The target is a DUF6017 domain-containing protein from Eubacteriales, possibly a single domain of it.

Target sequence: MQEAIEFPLLCQQFGYEDVESVTELIVDTLCSTRPTFRIGGAEMPAEQVKGRLQMLDNGHLEYVFDCMRRNTTEIRNIRAYLLTALYNA

Starting minibinder: SEELIALVEDLIDAIENIDGYSRREIRRRIERLLEEAREIVRKTGSKVMEFVERQLRKLLDNLDSMSKKSIAMILRIIVMIVERFIRRIAAANN

Modelled complex:
């Protein structure tokens, strides 16, 4: 399976807007200069979090979207929720 | 457009061999894609290319502070989005 093929399949599965939101979270996190990120109530070293994001594939993204669909999480902290889900994927 | 396709092909090569490219070479390729994305947005109002433009700006603003692995991951995602955009335009012209 090739990564170029996988992204169009994600757009079909999750809707284009949802994929853009996850993409933006990944980009913002990878571009950030913060030394730590809050994961599940704890601060994790940025290098560890970014290392995990660098390994993402379609399976990880599907897991994140599945987690979102099953939870009625507060909208105000959606970015922290998505990062936690990506880290634990 | 032929220019966008060529830029994507150059980026794919850089992504696959990113350790062999200097940060200046990577920056130049990102800048070229950003300029093309801006032109497409100006001409067509494409929401997809607006999104691409925003992500490329974030990448350029932070490039010197990022690992090459992080840069490659972002570029891989962006290339996948742009390839889908190209295919949609090609289909619309049929």
């Amino acid at each position: 399976m090739q990564e170029a093929i996988e992204f169009p399949l994600l757009c079909q599965q999750f809707g284009y807007e949802d994929v853009e939101s996850v993409t933006e979270l990944i980009v913002d996190t990878l571009c950030s200069t913060r030394p730590t990120f809050r994961i599940g109530g704890a601060e994790m070293p940025a290098e560890q979090v970014k290392g995990r994001l660098q390994m993402l594939d379609n399976g990880h993204l599907e897991y994140v979207f599945d987690c979102m669909r099953r939870n009625t999480t507060e909208i105000r902290n959606i970015r922290a929720y998505l990062l936690t889900a990506l880290y634990n994927a | 457009s032929e220019e966008l396709i060529a830029l994507v092909e150059d980026l794919i090569d850089a992504i696959e061999n990113i350790d062999g490219y200097s940060r200046r070479e990577i920056r130049r390729r990102i800048e070229r894609l950003l300029e093309e994305a801006r032109e497409i947005v100006r001409k067509t109002g494409s929401k997809v290319m607006e999104f691409v433009e925003r992500q490329l700006r974030k990448l350029l603003d932070n490039l010197d502070s990022m690992s090459k692995k992080s840069i490659a991951m972002i570029l891989r995602i962006i290339v996948m989005i742009v390839e889908r955009f190209i295919r949609r335009i090609a289909a619309a012209n049929n």

All structures and binding effects here are computed estimates, which only experiments could confirm.

The first step made Gln55→Tyr/Lys58→Tyr/Asn62→Val in the binder's third helix. Gln55 had grazed the target's Glu24 and Val27, Lys58 had lain against Val27 and formed salt bridges with Glu24 and Asp28, and Asn62 had touched Cys31. Predicted binding was greatly reduced, and the starting design remained the incumbent. No reliable pose emerged. Removing a positive charge beside two acids may have contributed, though the edits were not tested separately.

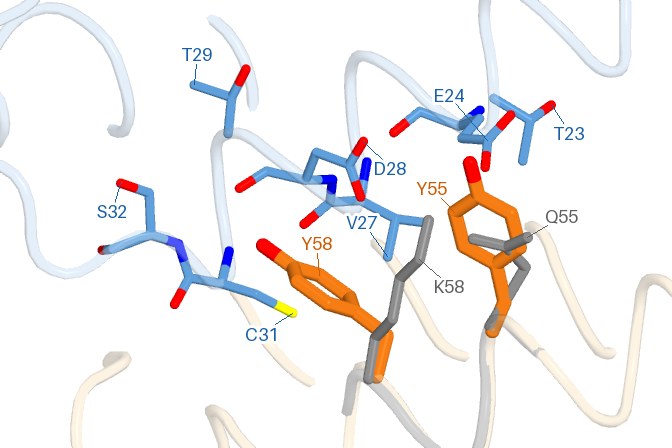
Lys58→Tyr and Gln55→Tyr near target Glu24, Val27 and Asp28, with old side chains gray, new ones orange and target residues blue. Here and below, any dashes link polar atoms that lie close in one sampled model; the text goes by what most predictions agree on, which may be fewer bonds.

Next came Ile74→Arg/Arg76→Phe/Glu83→Arg in the fourth helix, where only Ile74 had steady contacts, with target Val27 and Leu30. The variant was a much poorer predicted binder and could not be placed with confidence. A charged arginine would plausibly suit that nonpolar patch badly.

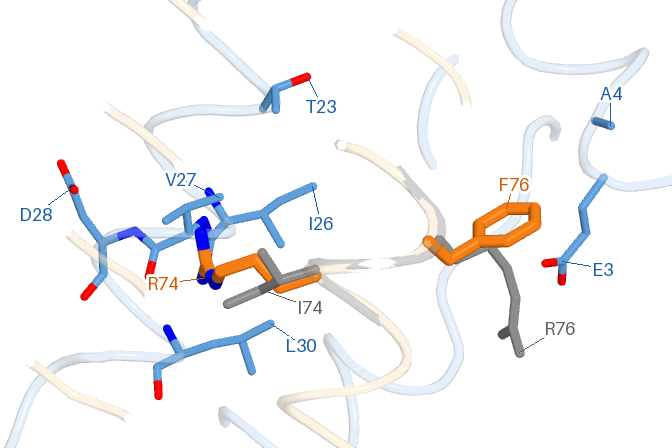
Ile74→Arg and Arg76→Phe, with target Ile26, Val27 and Leu30.

Phe51→Asn/Met80→Phe/Ile81→Ser replaced three hydrophobic residues. Phe51 had rested on target Glu20, Thr23 and Glu24, Met80 on Glu6 and Phe7, and Ile81 on Phe7. Predicted binding was essentially unchanged, so the incumbent stayed. Asn51 kept only Glu20 and Ser81 skimmed Thr23, while Phe80 reached target Leu61, Glu62 and Phe65. Gains and losses may have cancelled.

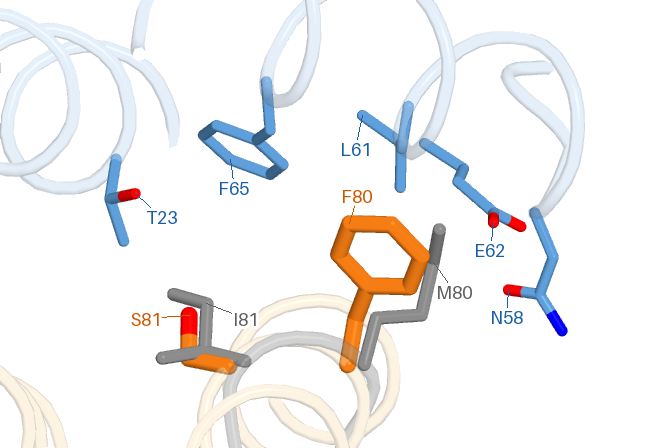
Met80→Phe and Ile81→Ser, with target Thr23, Leu61, Glu62 and Phe65.

Ser70→Gly/Met73→Ile/Ile74→Leu altered three residues that all touched target Leu30. Ser70 had also hydrogen-bonded to the target's Gln54, Met73 had met Gln54 and Leu56, and Ile74 had met Val27. The combination was computed to be unfavorable and gave no dependable pose. Glycine removes the hydroxyl and tends to loosen a helix, and the other edits change side-chain branching, so any could have mattered.

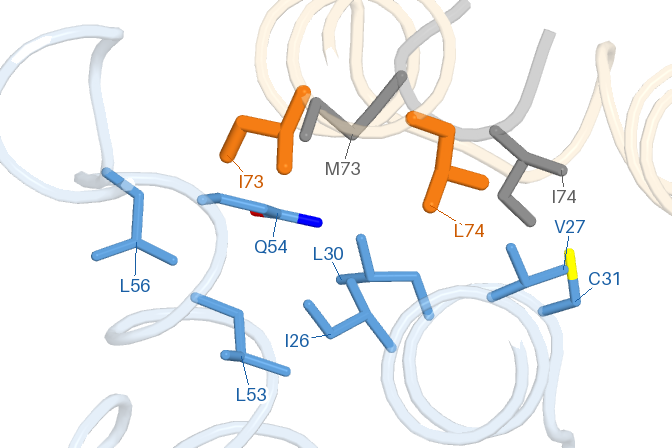
Met73→Ile and Ile74→Leu among target Val27, Leu30, Gln54 and Leu56.

Phe51→Leu/Met66→Phe/Ser67→Asp edited the ring lying over target Glu20, Thr23 and Glu24, along with two loop residues. Met66 had covered target Leu30 and Cys31, and Ser67 had hydrogen-bonded to Gln54. Predicted binding was sharply reduced. With the pose uncertain, contacts could not explain the loss.

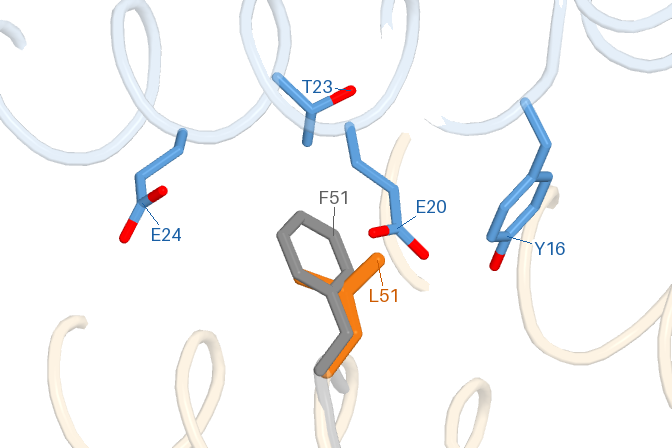
Phe51→Leu beside target Tyr16, Glu20, Thr23 and Glu24.

In Lys58→His/Lys69→Asp/Ile81→Val, the outgoing residues were the lysine paired with target Glu24 and Asp28, a lysine lying against Gln54, and the isoleucine on Phe7. Predicted binding was about the same, and the edits were not kept. His58 touched target Cys31, Asp69 only brushed Gln54, and Val81 had no steady partner. The salt bridges of Lys58 therefore seemed dispensable, at least in this combination.

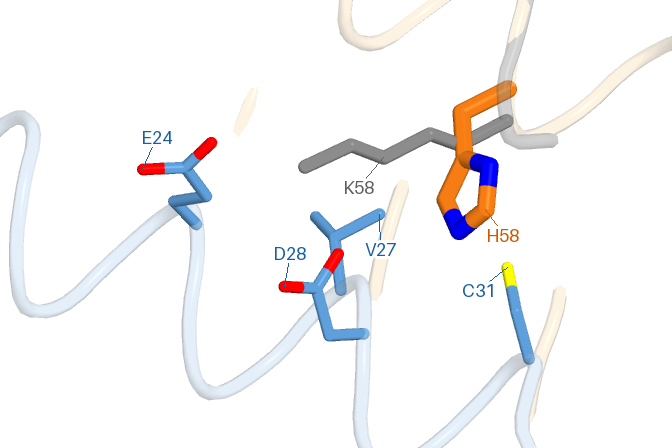
Lys58→His near target Glu24, Val27, Asp28 and Cys31.

The following step made Phe51→Leu/Lys69→Gly/Ile77→Leu. Phe51 had contacted target Glu20, Thr23 and Glu24, Lys69 had contacted Gln54, and Ile77 had sat on Thr23 and Ile26. Predicted binding was improved, and this variant became the incumbent. Leu51 met target Tyr16, Glu20 and Thr23, Leu77 kept its predecessor's partners, and Gly69 made little contact. The binder's Lys47 gained packing and a backbone hydrogen bond with target Tyr16, and its Arg54 formed a salt bridge with Glu20, although Ser67 lost its hydrogen bond. The smaller leucine at 51 may have let the third helix settle better, but no edit was isolated.

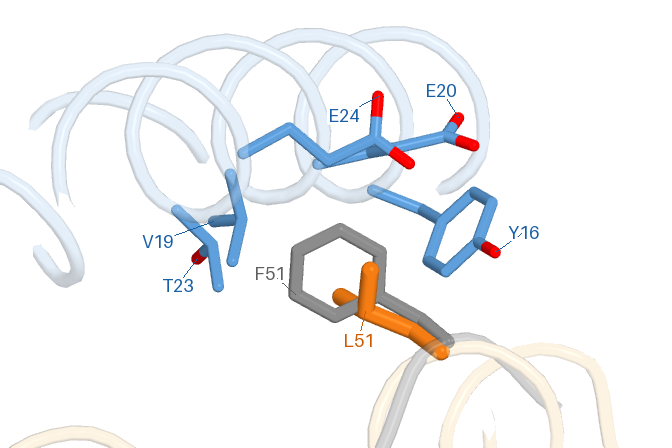
Phe51→Leu with target Tyr16, Val19, Glu20, Thr23 and Glu24.

On this background came Lys58→Asn/Met66→Phe. Lys58 had touched target Val27 and paired with Asp28, and Met66 had touched Cys31. The pair was computed to be highly unfavorable, with no trustworthy pose. Both variants carrying Phe66 had now lost their pose, suggesting that a rigid ring fits poorly where flexible methionine sat, though Asn58 may have shared responsibility.

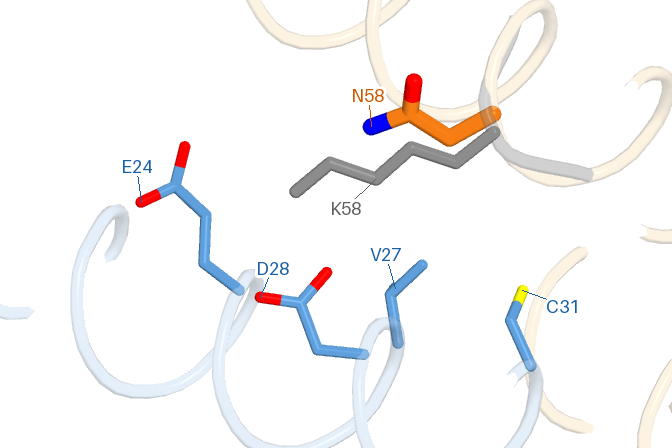
Lys58→Asn near target Glu24, Val27, Asp28 and Cys31.

Ser70→Asp/Met73→Ala returned to the fourth helix. Ser70 had touched target Leu30 and hydrogen-bonded to Gln54, while Met73 had spanned Leu30, Leu53, Gln54 and Leu56. The result was a far better predicted binder and became the incumbent. Asp70 kept the serine's contacts and added target Lys50, while Ala73 touched only Gln54. The pose shifted, bringing binder Leu51 onto target Val19 and binder Met80 onto Asp57, while Lys47 gave up its backbone hydrogen bond. An acid near a lysine is electrostatically favorable, and alanine may have let the helix seat differently. The two edits share the credit.

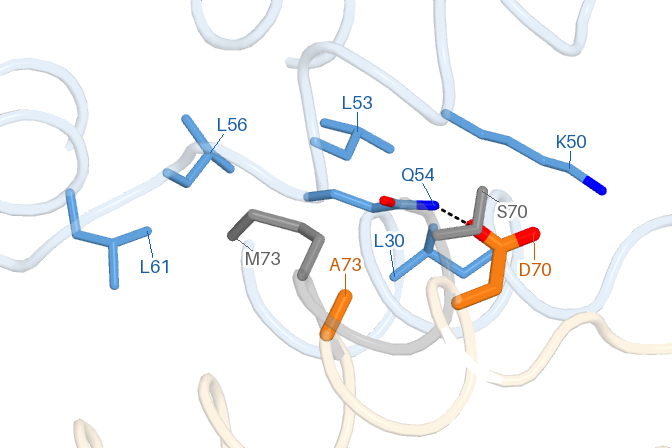
Met73→Ala and Ser70→Asp, with target Leu30, Lys50, Leu53, Gln54 and Leu56.

Ser67→Met/Ala73→Lys/Ile81→Val followed. Ser67 had grazed target Gln54, Ala73 had rested against it, and Ile81 now lay on Thr23. Predicted binding was strongly reduced. Met67 found no steady partner, Val81 met target Phe7, and Lys73 reached Leu30 and hydrogen-bonded to the backbone of Leu53 and Gln54. However, the binder moved, and its Leu51, Arg76 and Met80 lost their contacts with target Val19, the Gln54 backbone and Asp57, respectively. A long side chain at 73 may have undone the seating that alanine allowed.

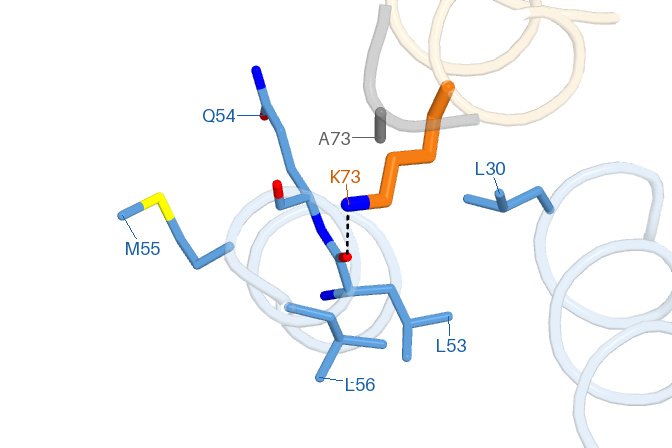
Ala73→Lys beside target Leu30, Leu53 and Gln54.

Ser46→Asp/Arg54→Gln changed a loop serine with no steady contact and the binder's arginine that hydrogen-bonded to target Tyr16 and bridged Glu20 and Glu24. The step was computed to be very unfavorable. Asp46 stayed out of contact, the new glutamine only skimmed target Glu24, and binder Leu51 lost Tyr16 and Glu24. Losing the salt bridges was the likeliest cause, although adding an acid near an acidic surface could also have hurt.

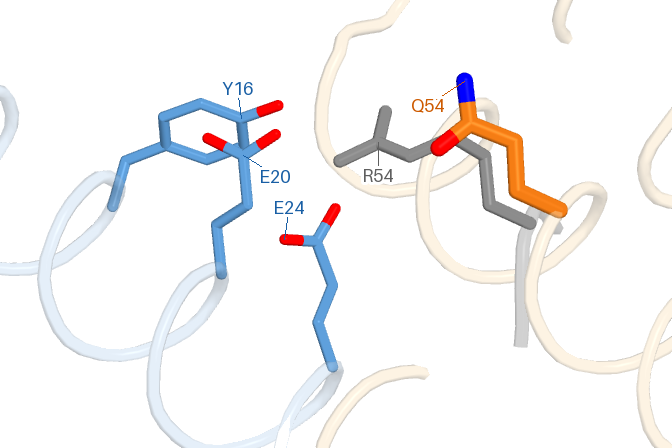
Arg54→Gln facing target Tyr16, Glu20 and Glu24.

Leu51→Phe/Gly69→Lys/Asp70→Ser restored three starting residues. Leu51 had touched target Tyr16, Val19, Glu20, Thr23 and Glu24, Gly69 had brushed Gln54, and Asp70 had met Leu30, Lys50 and Gln54. This was a much poorer predicted binder. Lys69 lay against target Gln54 again, but Phe51 missed Tyr16 and Val19, and Ser70 missed Lys50. In the shifted pose, binder Arg54 lost both salt bridges. Ala73 and Leu77 were apparently not enough to preserve the earlier gains.

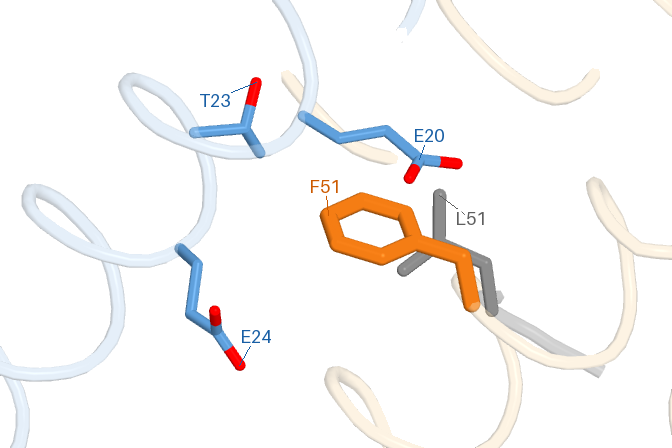
Leu51→Phe with target Glu20, Thr23 and Glu24.

Leu77→Met/Ala92→Gly replaced the leucine on target Thr23 and Ile26 and an alanine just within reach of Pro8. Predicted binding was greatly reduced. Met77 kept both partners and added target Val27, while Gly92 had none, so the contacts did not explain the drop. Methionine's flexibility or glycine's weakening of the helix end may have been costly.

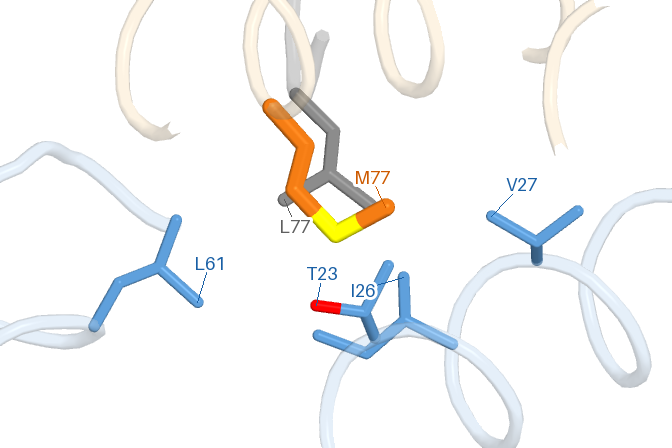
Leu77→Met among target Thr23, Ile26, Val27 and Leu61.

Leu51→Phe/Ile89→Thr paired an edit of the leucine reaching from target Tyr16 to Glu24 with one at a position lacking steady contact. The variant was a poorer predicted binder. Thr89 remained out of contact, and Phe51 held only target Glu20 and Thr23. Again the pose moved, binder Lys47 left target Tyr16, and binder Arg54 lost both salt bridges. That repetition suggested the ring was displacing its neighbors.

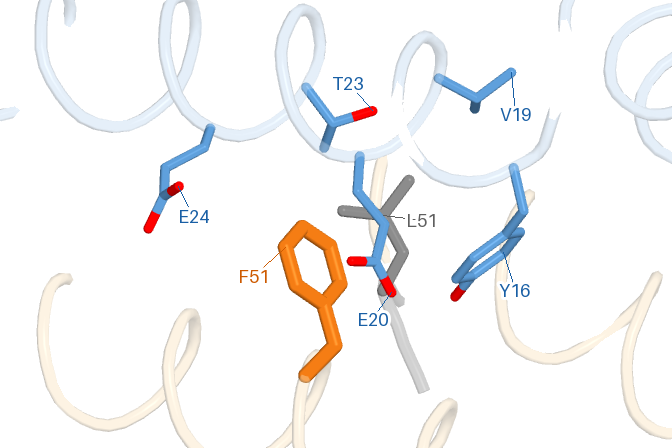
Leu51→Phe beside target Tyr16, Val19, Glu20, Thr23 and Glu24.

Arg84→His/Arg88→Ser removed two arginines late in the fourth helix. Arg84 had no steady partner, and Arg88 had leaned on target Gln12. Predicted binding was reduced. His84 met target Phe7 and Pro8, but Ser88 made no lasting contact, and the binder shifted so that Leu51 lost target Tyr16 and Val19. The new contacts may have come at the expense of the fit elsewhere.

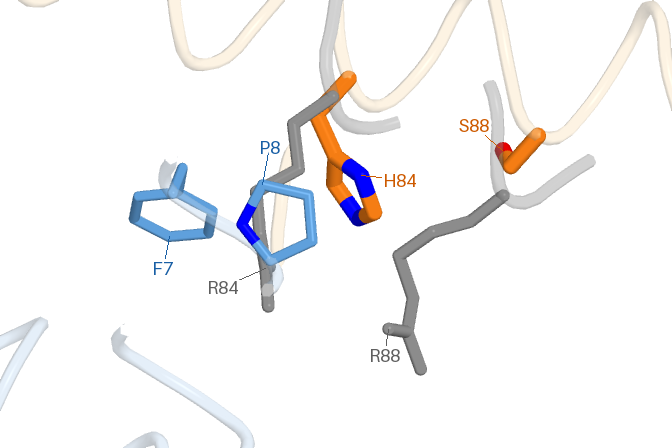
Arg84→His and Arg88→Ser, with target Phe7 and Pro8.

Arg84→Gln/Arg88→Met replaced the same pair, of which only Arg88 had a steady partner, target Gln12. It was computed to be unfavorable. Gln84 reached target Phe7 and Pro8, Met88 had no partner, and binder Leu51 and Met80 lost Val19 and Asp57, respectively. Both steps removed two positive charges, which may have mattered against this acidic target.

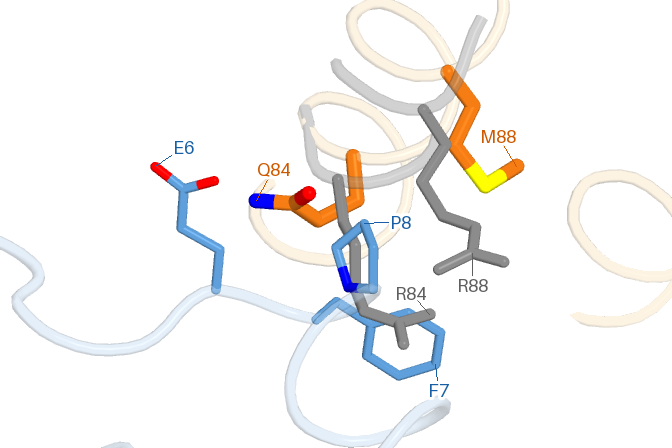
Arg84→Gln and Arg88→Met, with target Glu6, Phe7 and Pro8.

Val48→Leu/Gln55→Tyr/Asn62→Ile ran along the third helix. Val48 had grazed target Tyr16, Gln55 had lain on Thr23 and Val27, and Asn62 on Cys31. Predicted binding was reduced. Leu48 and Ile62 kept the same partners, while Tyr55 added target Glu24 and hydrogen-bonded to Thr23 and the Glu24 backbone. Yet binder Leu51 lost Thr23 and Glu24, and Asp70 lost Lys50. Tyrosine may have taken over space that Leu51 had used.

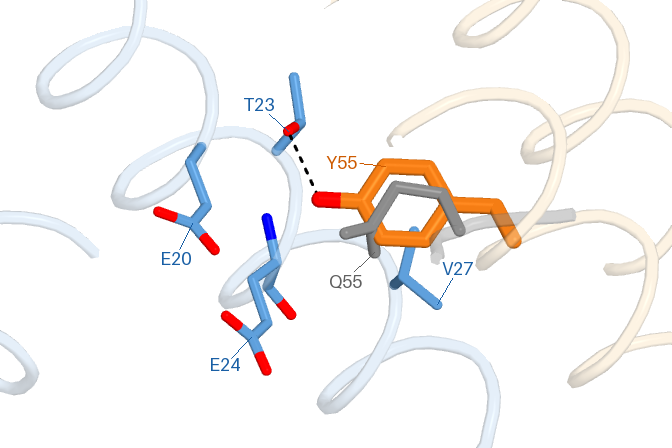
Gln55→Tyr with target Glu20, Thr23, Glu24 and Val27.

Gln55→Ser/Asp70→Ser/Arg88→Ile changed the glutamine on target Thr23 and Val27, the aspartate by Leu30, Lys50 and Gln54, and the arginine on Gln12. The combination was computed to be strongly unfavorable. Ser55 scarcely reached its partners and Ile88 had none. Ser70 kept target Leu30 and the Gln54 hydrogen bond but lost Lys50. Each edit gave something up, so the losses may have added together.

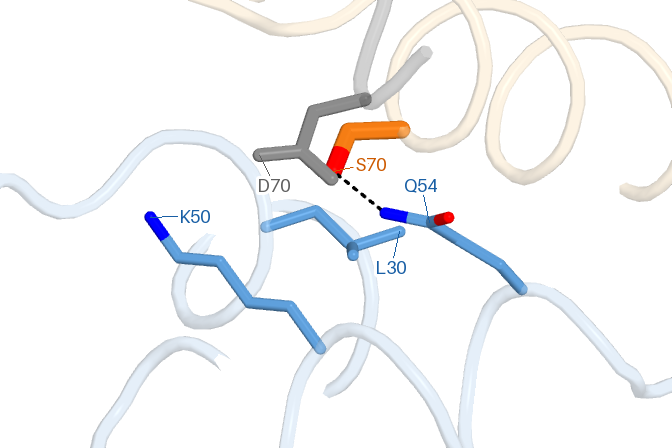
Asp70→Ser with target Leu30, Lys50 and Gln54.

The best design overall carried Phe51→Leu/Lys69→Gly/Ser70→Asp/Met73→Ala/Ile77→Leu. It was a far better predicted binder than the start, and its interface was modelled with confidence.

Final minibinder: SEELIALVEDLIDAIENIDGYSRREIRRRIERLLEEAREIVRKTGSKVMELVERQLRKLLDNLDSMSKGDIAAILRLIVMIVERFIRRIAAANN

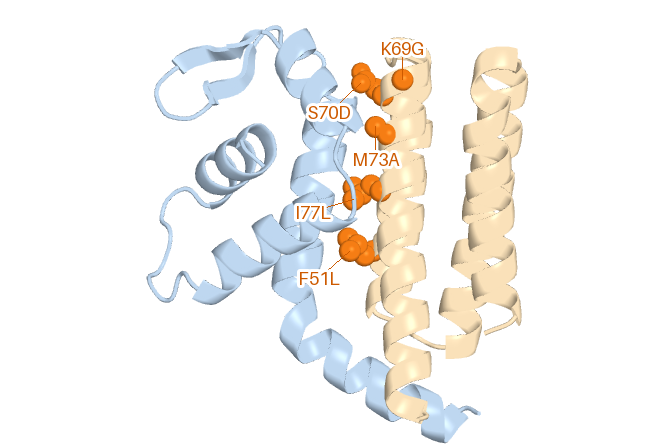
The whole final complex, with the target pale blue, the binder pale orange and side chains that differ from the start as orange spheres.

For this target, the predictions favored aliphatic side chains along its helix running from Tyr16 to Cys31. Binder Leu51 covered the stretch from Tyr16 to Glu24, Leu77 sat on Thr23 and Ile26, Ile74 on Val27 and Leu30, and Met66 on Leu30 and Cys31, with medium-sized Gln55 over Thr23 and Val27. Complementary charges flanked this core: binder Arg54 faced target Glu20 and Glu24, binder Asp70 lay by Lys50 and Gln54, and the more replaceable Lys58 faced Asp28. A small residue at binder position 73 accompanied the preferred pose, in which Met80 reached target Asp57, Asn58 and Leu61, and Arg88 touched Gln12.

The predictions disfavored variants with aromatic rings at binder positions 55 or 66, phenylalanine back at 51, lysine at 73, arginine at 74 or methionine at 77, and those stripping the charge from 54, 70 or the 84 and 88 pair. Because edits always came in groups, these preferences are inferences. Extra contacts at one residue often coincided with poorer predicted binding, so the seating of both helices appeared to matter more than any local gain.